# Editing an antibody against a DUF2963 domain-containing protein

Target, a DUF2963 domain-containing protein from Bacteroidota: MKRILLFVLLAALSVPGFAQSQLDAATLAKREARKNLVIKEWNTDAKSKTKWLDRITKYDDQGRKIEQIEYNQYGMAWREVYEYDPEVGKIIKETKYDAKNKPSLVRKYEYNEDGTKKKQYNYSPTGRLLTVKVFEYSSE

Starting Fv (each chain numbered sequentially; H: marks heavy, L: light, and target residues have no prefix): VH: QVQLVQSGAEVKKPGASVKVSCKASGNTFTNDGIHWVRQAPGQGLEWMGYILVYNGEAKYNEKFKGKATMTSDTSASTAYMELSSLRSDDTAVYYCARRKFVALTLDYWGQGTTVTVSS VL: DIVMTQSPSTLSASVGDRVTITCKASQSVSIDLAWYQQKPGKAPKLLISDASILQSGVPSRFSGSGSGTEFTLTISSLQPDDFATYFCQQYKKGPYTFGQGTKLEIK

A model of the two together, with the target as the first chain:
Amino acid sequence: MKRILLFVLLAALSVPGFAQSQLDAATLAKREARKNLVIKEWNTDAKSKTKWLDRITKYDDQGRKIEQIEYNQYGMAWREVYEYDPEVGKIIKETKYDAKNKPSLVRKYEYNEDGTKKKQYNYSPTGRLLTVKVFEYSSE
Amino acid sequence: QVQLVQSGAEVKKPGASVKVSCKASGNTFTNDGIHWVRQAPGQGLEWMGYILVYNGEAKYNEKFKGKATMTSDTSASTAYMELSSLRSDDTAVYYCARRKFVALTLDYWGQGTTVTVSS
Amino acid sequence: DIVMTQSPSTLSASVGDRVTITCKASQSVSIDLAWYQQKPGKAPKLLISDASILQSGVPSRFSGSGSGTEFTLTISSLQPDDFATYFCQQYKKGPYTFGQGTKLEIK
């Protein structure tokens, strides 16, 4: 209750001339609720007699998603690791790992001043820029 | 356009303190921090830390804890760095710098403040 | 702390030459590396981010490459305006350390 009120208060106290958080209130509330969370998702057969692991999602002590591990019938299929900007707390980097736990793709993000994504840079694991996704926003 | 304007050169004696200012102008206000970088005469660049102007939170390079104190005045769009117990090896140019929004590189630099510590 | 080591410390070259400056990290910094140019009496200027991304307004003769522990800055055809000291900086892990610098002297 006290933390939820604090998040609402911070969002409501945006004033001219102040540097304000680039994280919206919904994001801050989600992170508060997810501190140190580990989610394991299991499949079961229709009779609930056997189960097998499908996905693990891990959150850090600030409630930020830091790892997602996907499974298939042979074990880990792939995983992603997420890194966050230390100054404003937005996601800045994702590293995908293949089934052999080797890096396979690195994504980095660039943002507009309003906090929306501007570009996504996609790199090979050896640092070569492969593609750039450019975000275009319109109201039509 | 973002500009960072620093206070003028200082000459100090050993044991004194100095407070360098860095005023930001021409920007949309963001949560991006003001970084401090020092350069001793004829030497390379050393990252000292940053301060988030909007809330006063600072992150220090461990090397400069106890030597440097970073503060801010949000209403003046100004960051400060105070160096205490000055020694001759604190003689350097001290830069403030800021990144583009949510980039990890230092895109905008102040002109530098020369601090000279001599007896 | 991640130590950044540049080589060479000083490089003399002629206008039109292709020059290469190397930066080595004591441990992997992935692609989290920038290159800066500093002219005498001036603040550093950002040239390249994320090892290879040329900044707006930087001449296309500048390029960067590398990942992990070894990175290069290349100037394909040296111009008189390129006389300066060049620094790499890692931003993978704080403190965000710089290389010691490479002074490029033009004949």
């Amino acid at each position: 209750m006290k933390r939820i009120l604090l998040f609402v208060l911070l969002a409501a106290l945006s004033v001219p001339g102040f540097a304000q958080s680039q994280l919206d209130a919904a994001t801050l509330a989600k992170r508060e609720a997810r501190k140190n969370l580990v989610i394991k998702e299991w499949n079961t057969d229709a009779k609930s007699k056997t189960k097998w692991l499908d996905r693990i999602t891990k959150y850090d002590d600030q409630g930020r998603k830091i790892e997602q591990i996907e499974y298939n019938q042979y074990g880990m299929a792939w995983r992603e690791v997420y890194e966050y900007d230390p100054e404003v707390g937005k996601i800045i980097k994702e590293t995908k790992y293949d089934a052999k736990n080797k890096p396979s793709l690195v994504r980095k993000y660039e943002y507009n001043e309003d906090g929306t994504k501007k570009k996504q840079y996609n790199y090979s694991p050896t640092g070569r820029l492969l593609t750039v996704k450019v975000f275009e926003y319109s109201s039509e | 356009q973002v500009q960072l304007v620093q206070s003028g050169a200082e000459v100090k004696k050993p044991g004194a303190s100095v407070k360098v200012s860095c005023k930001a102008s021409g920007n949309t206000f963001t949560n991006d921090g003001i970084h401090w970088v020092r350069q001793a005469p004829g030497q390379g660049l050393e990252w000292m830390g940053y301060i988030l102007v909007y809330n006063g939170e600072a992150k220090y390079n461990e090397k400069f804890k106890g030597k440097a104190t970073m503060t801010s005045d949000t209403s003046a769009s100004t960051a400060y760095m105070e160096l205490s117990s000055l020694r001759s090896d604190d003689t350097a140019v001290y830069y403030c710098a800021r990144r583009k929004f949510v980039a990890l590189t230092l895109d905008y630099w102040g002109q530098g403040t020369t601090v000279t510590v001599s007896s | 702390d991640i130590v950044m080591t540049q080589s060479p410390s000083t490089l003399s070259a002629s206008v039109g030459d292709r020059v290469t400056i190397t930066c080595k990290a004591s441990q992997s910094v992935s692609i989290d590396l920038a290159w800066y140019q500093q002219k005498p009496g001036k603040a550093p200027k950002l040239l390249i981010s994320d090892a290879s991304i040329l900044q707006s307004g930087v001449p296309s003769r500048f390029s960067g490459s590398g990942s992990g522990t070894e990175f290069t800055l290349t100037i394909s055809s040296l111009q008189p305006d390129d006389f300066a000291t060049y620094f790499c900086q890692q931003y993978k892990k704080g403190p965000y350390t710089f290389g010691q610098g490479t002074k490029l002297e033009i004949k």

All structures and binding outcomes here are computed predictions, not measurements.

## H:N31Y + H:R99Y

What happens when tyrosines replace H:N31, which touches Q22, and H:R99, which forms salt bridges with D85 and E87?

The modelled interface deteriorates sharply, and the start is kept. No reliable pose emerges. Tyrosine cannot replace arginine's charge, a plausible cause, though neither edit is tested alone.

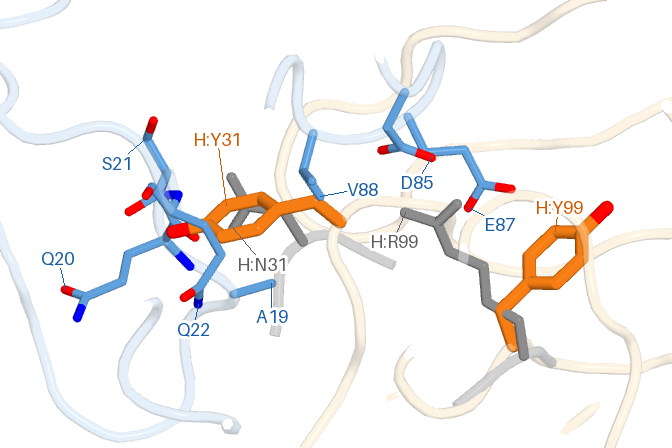
H:N31Y + H:R99Y overlaid on the earlier pose near Q22, D85 and E87, with old side chains gray, new ones orange and target residues blue. In every panel, a dashed line is a polar contact in that particular model; the text counts only contacts that most of the models share.

## H:F29E + H:G33V

H:F29 has no steady target contact, while H:G33 makes a backbone hydrogen bond to E87. How do glutamate and valine fare?

They leave the modelled interface far worse and the pose uncertain. Valine may crowd E87, or glutamate may unsettle the loop, since this phenylalanine is usually buried in antibodies.

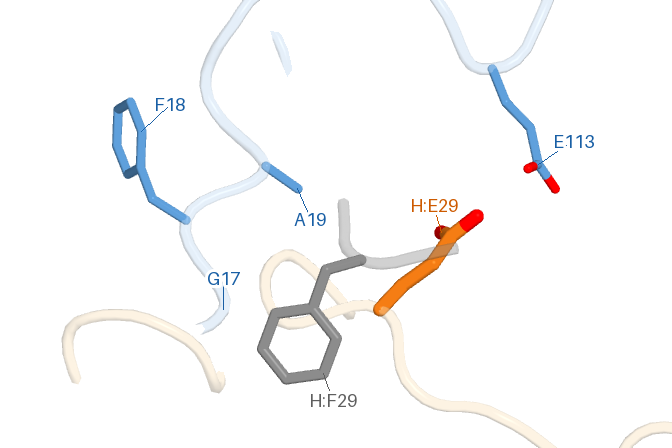
H:F29E with target F18, A19 and E113.

## L:S30R + L:I31R

What if arginines replace L:S30, hydrogen-bonded to K93, and L:I31, nestled against V106, K108 and Y123?

A large deterioration of the modelled interface follows. The antibody cannot be placed reliably, perhaps because the target's lysines repel the added positive charges.

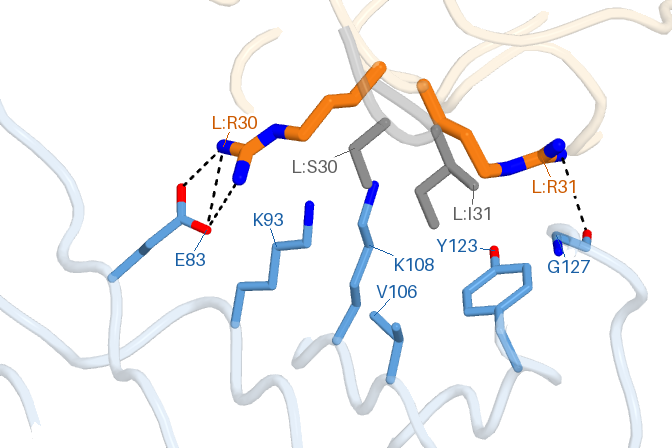
L:S30R + L:I31R with target K93, K108 and Y123.

## H:D32R + H:Y54W

H:D32 sits near the similarly charged E87, and H:Y54 touches A19. What do arginine and tryptophan change?

The modelled interface improves, making this the best design so far. H:R32 only grazes Q22, E87 and V88, whereas H:W54 lies against Q20, E87 and V88. H:V102 trades D85, V88 and Y111 for E110. The broader ring may help, but its effect is not isolated.

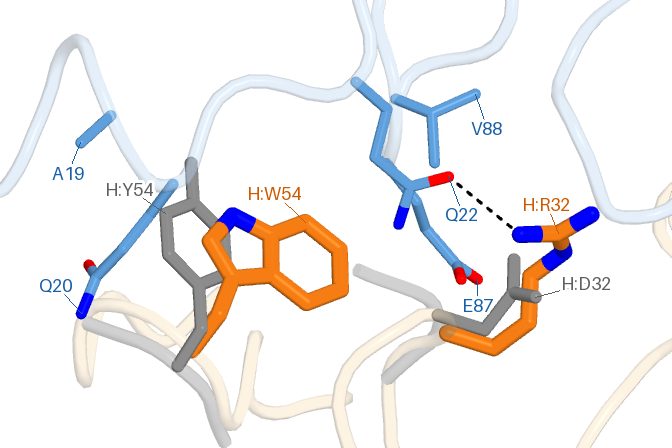
H:D32R + H:Y54W with target Q20, E87 and V88.

## H:G33R + H:F101M

What if arginine replaces H:G33, the backbone partner of E87, and methionine replaces H:F101, which now rests against Y111?

The modelled interface deteriorates greatly, with no dependable pose. Arginine's charge suits E87, but there may be no room for it. Losing the aromatic ring could also matter.

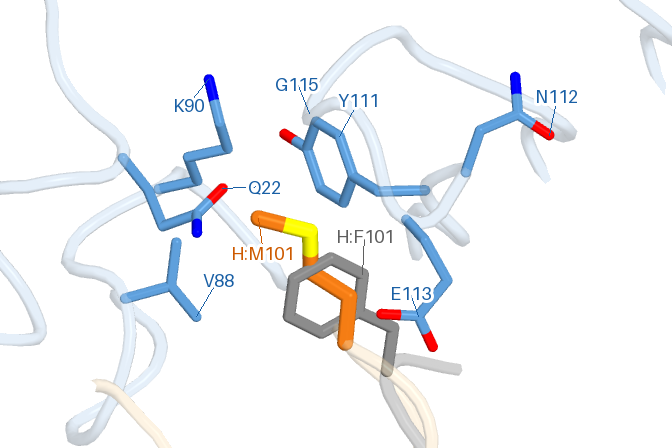
H:F101M with target Y111, N112 and E113.

## H:G33H + L:I53W

How does histidine fare at that same glycine, alongside tryptophan at L:I53, which touches Y123 and L129?

This variant's modelled interface is much worse, and its contacts are uncertain. Crowding near E87 would fit all three glycine substitutions, though each has a companion edit, here a bulky one.

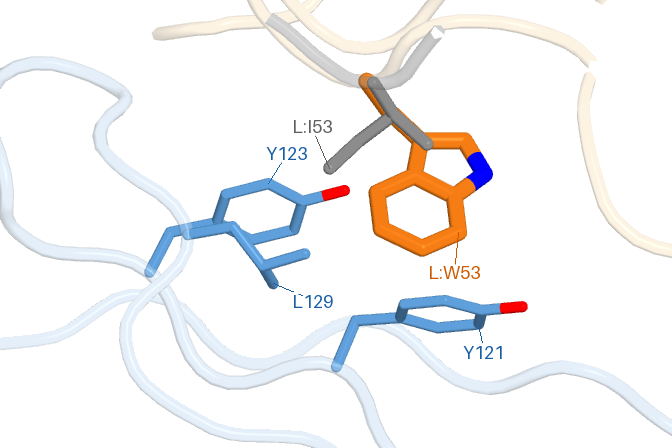
L:I53W with target Y121, Y123 and L129.

## H:R32H + H:F101M + L:D50E

H:R32 brushes Q22, E87 and V88, and H:F101 meets Y111. L:D50 forms a salt bridge with K108 and a hydrogen bond with Y123. What follows from histidine, methionine and glutamate?

The modelled interface deteriorates severely, leaving no trustworthy pose. Glutamate keeps the charge but may overreach its partners, and methionine again removes a ring.

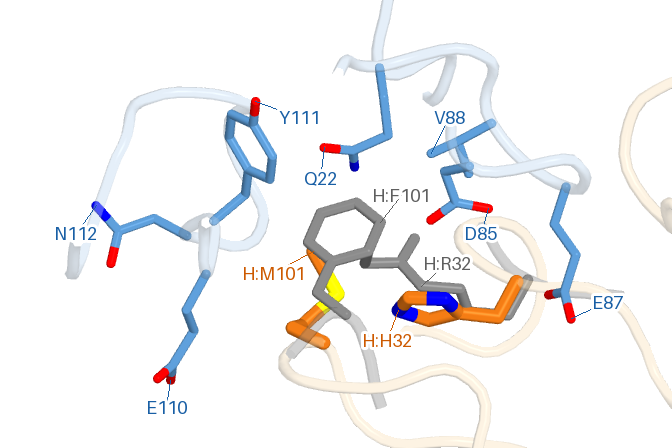
H:R32H + H:F101M with target Q22, E87 and Y111.

## H:L52D + L:S30M

What about aspartate for H:L52, which lies against E87, and methionine for L:S30, which hydrogen-bonds to K93?

The result is a far poorer modelled interface with an unresolved pose. Aspartate probably repels E87, and methionine lacks serine's hydroxyl.

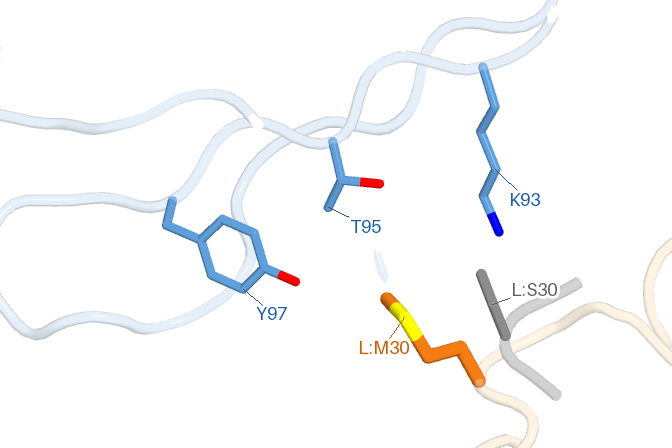
L:S30M with target K93, T95 and Y97.

## H:V53P + H:F101Y + L:G94L

Neither H:V53 nor L:G94 steadily contacts the target, while H:F101 touches Y111. What if the first two become proline and leucine, and the ring gains a hydroxyl?

The modelled interface improves, and all three edits carry forward. H:Y101 meets Y111 and E113, L:L94 skims P86, and H:W54 gains Q22. H:P53 has no steady contact but may stiffen its loop. Any of the three could contribute.

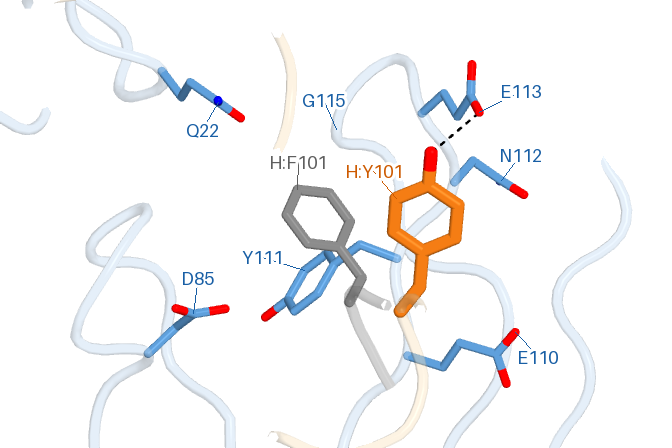
H:F101Y with target Q22, Y111 and E113.

## H:R32D + H:D107H

H:R32 lightly touches Q22, E87 and V88, and H:D107 has no steady partner on the target. What comes of restoring aspartate at the first and placing histidine at the second?

The modelled interface improves, giving a new best design so far. H:D32 again faces the negative E87, and H:H107 makes no steady contact. Elsewhere, H:T30 and H:Y101 gain hydrogen bonds to Q22, while H:V102 exchanges E110 and Y121 for D85.

The edited residues' own contacts do not explain the gain, so the loops may have shifted. Opposite swaps at H:32 have both accompanied improvement, which argues against a simple charge rule.

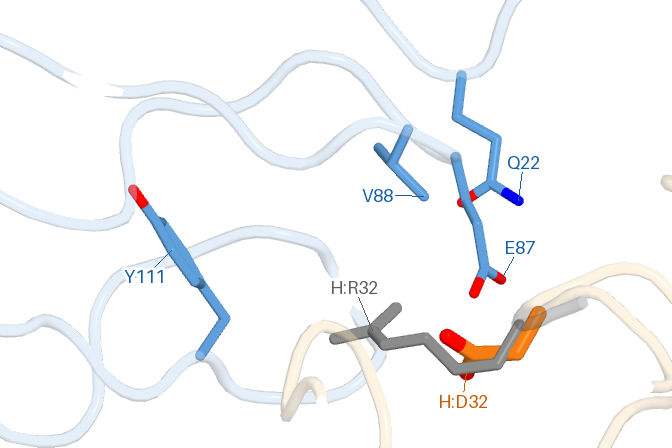
H:R32D with target Q22, E87 and V88.

## H:N55T + L:I31L

H:N55 hydrogen-bonds to the backbone of Q20, and L:I31 contacts K108 and Y123. How do the similarly sized threonine and leucine compare?

The modelled interface deteriorates, so neither is kept. H:T55 scarcely reaches Q20, and L:L31 meets V106, Y123 and G127 but loses K108. Packing also lapses between L:D50 and Y123, and between L:I53 and L129. The missing hydrogen bond and altered shape are both plausible causes.

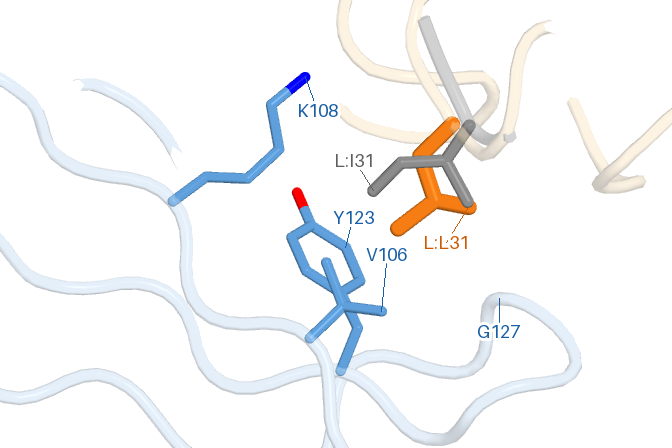
L:I31L with target V106, K108, Y123 and G127.

## H:N31F + H:W54Y

H:N31 makes a backbone hydrogen bond to Q22, while H:W54 covers S21, Q22, E87 and V88. What do phenylalanine and tyrosine do here?

With this pair, the modelled interface deteriorates. H:F31 touches Q20 and Q22 without that bond, and H:Y54 reaches only Q20. H:T30 loses its bond to Q22, and H:N55 its packing against Q20. Reduced coverage and lost hydrogen bonds probably outweigh H:Y101's added packing against Q22.

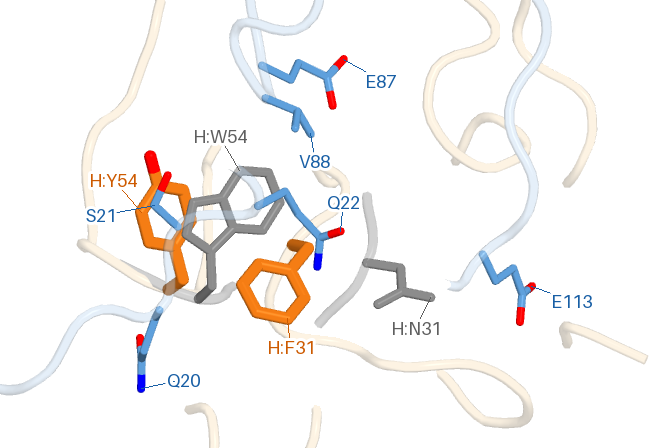
H:N31F + H:W54Y with target Q20, Q22, E87 and V88.

## H:T28S + L:D50T

What if serine replaces H:T28, which grazes E113, and threonine replaces L:D50, the partner of K108 and Y123?

The modelled interface deteriorates markedly. H:S28 has no steady contact, and L:T50 still touches both partners but forms neither the salt bridge nor the hydrogen bond. H:L104 also leaves I92. The lost polar bonds seem the likeliest cause, though the edits are not separated.

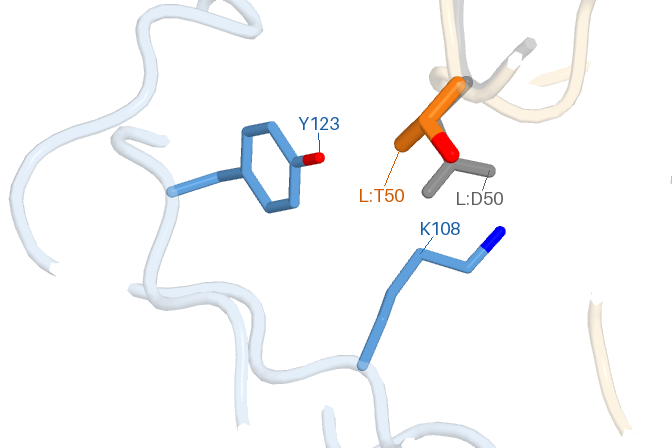
L:D50T with target K108 and Y123.

## H:N27Y + H:N31F + H:W54Y

H:N27 just brushes E113. What if it becomes tyrosine, together with the earlier replacements of H:N31, beside Q22, and H:W54, over S21, Q22, E87 and V88?

The modelled interface ends up far worse than in the best design so far. H:Y27 finds no steady contact, H:F31 turns to E113, and H:Y54 meets only Q20. H:R98 gains a salt bridge with E113, but H:T30 again loses its bond to Q22. The drop exceeds that of the pair alone, suggesting that H:N27Y further disturbs the loop.

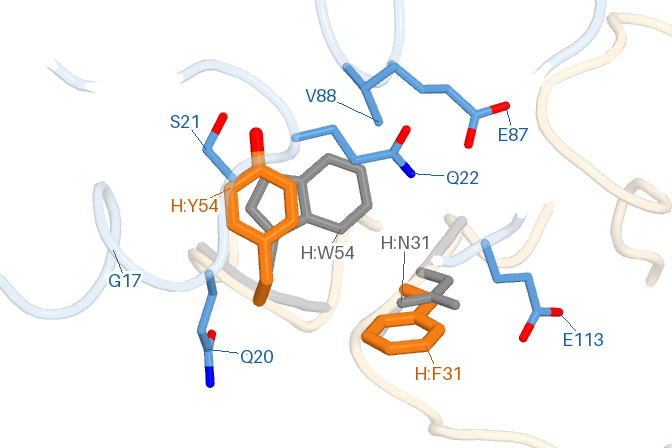
H:N31F + H:W54Y with target Q20, Q22 and E113.

## What this target wants from a binder

The overall best design carries H:V53P + H:Y54W + H:F101Y + H:D107H + L:G94L. Its interface is modelled with confidence and improves greatly on the start.

Final sequence: VH: QVQLVQSGAEVKKPGASVKVSCKASGNTFTNDGIHWVRQAPGQGLEWMGYILPWNGEAKYNEKFKGKATMTSDTSASTAYMELSSLRSDDTAVYYCARRKYVALTLHYWGQGTTVTVSS VL: DIVMTQSPSTLSASVGDRVTITCKASQSVSIDLAWYQQKPGKAPKLLISDASILQSGVPSRFSGSGSGTEFTLTISSLQPDDFATYFCQQYKKLPYTFGQGTKLEIK

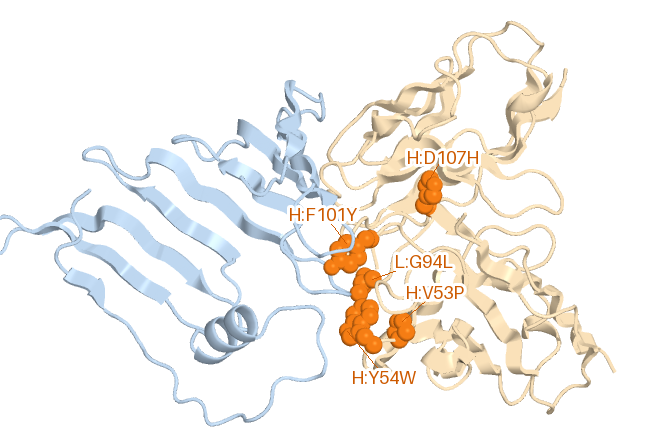
The final complex, with the target pale blue, the binder pale orange and side chains differing from the start as orange spheres.

The predictions favor enclosing E87 with a positive H:R99, which also pairs with D85, hydrogen bonds from H:H35 and the tiny H:G33, and uncharged packing from H:Y50, H:L52 and the broad H:W54. Nearby, they favor hydrogen bonds from H:N55 to Q20 and from H:T30, H:N31 and H:Y101 to Q22. H:Y101 and H:V102 cover Y111, and H:L104 meets I92.

On the light chain, they favor short acids, L:D32 and L:D50, facing the K93 and K108 patch, a small polar L:S30, and a positive L:K92 opposite E83. Isoleucines L:I31 and L:I53 suit Y123.

They disfavor bulk at H:G33, acid at H:L52, methionine in place of the H:101 ring, arginines beside the target's lysines, and loss of the H:R99 or L:D50 salt bridges. Every variant combines edits, so each single-position preference remains an inference.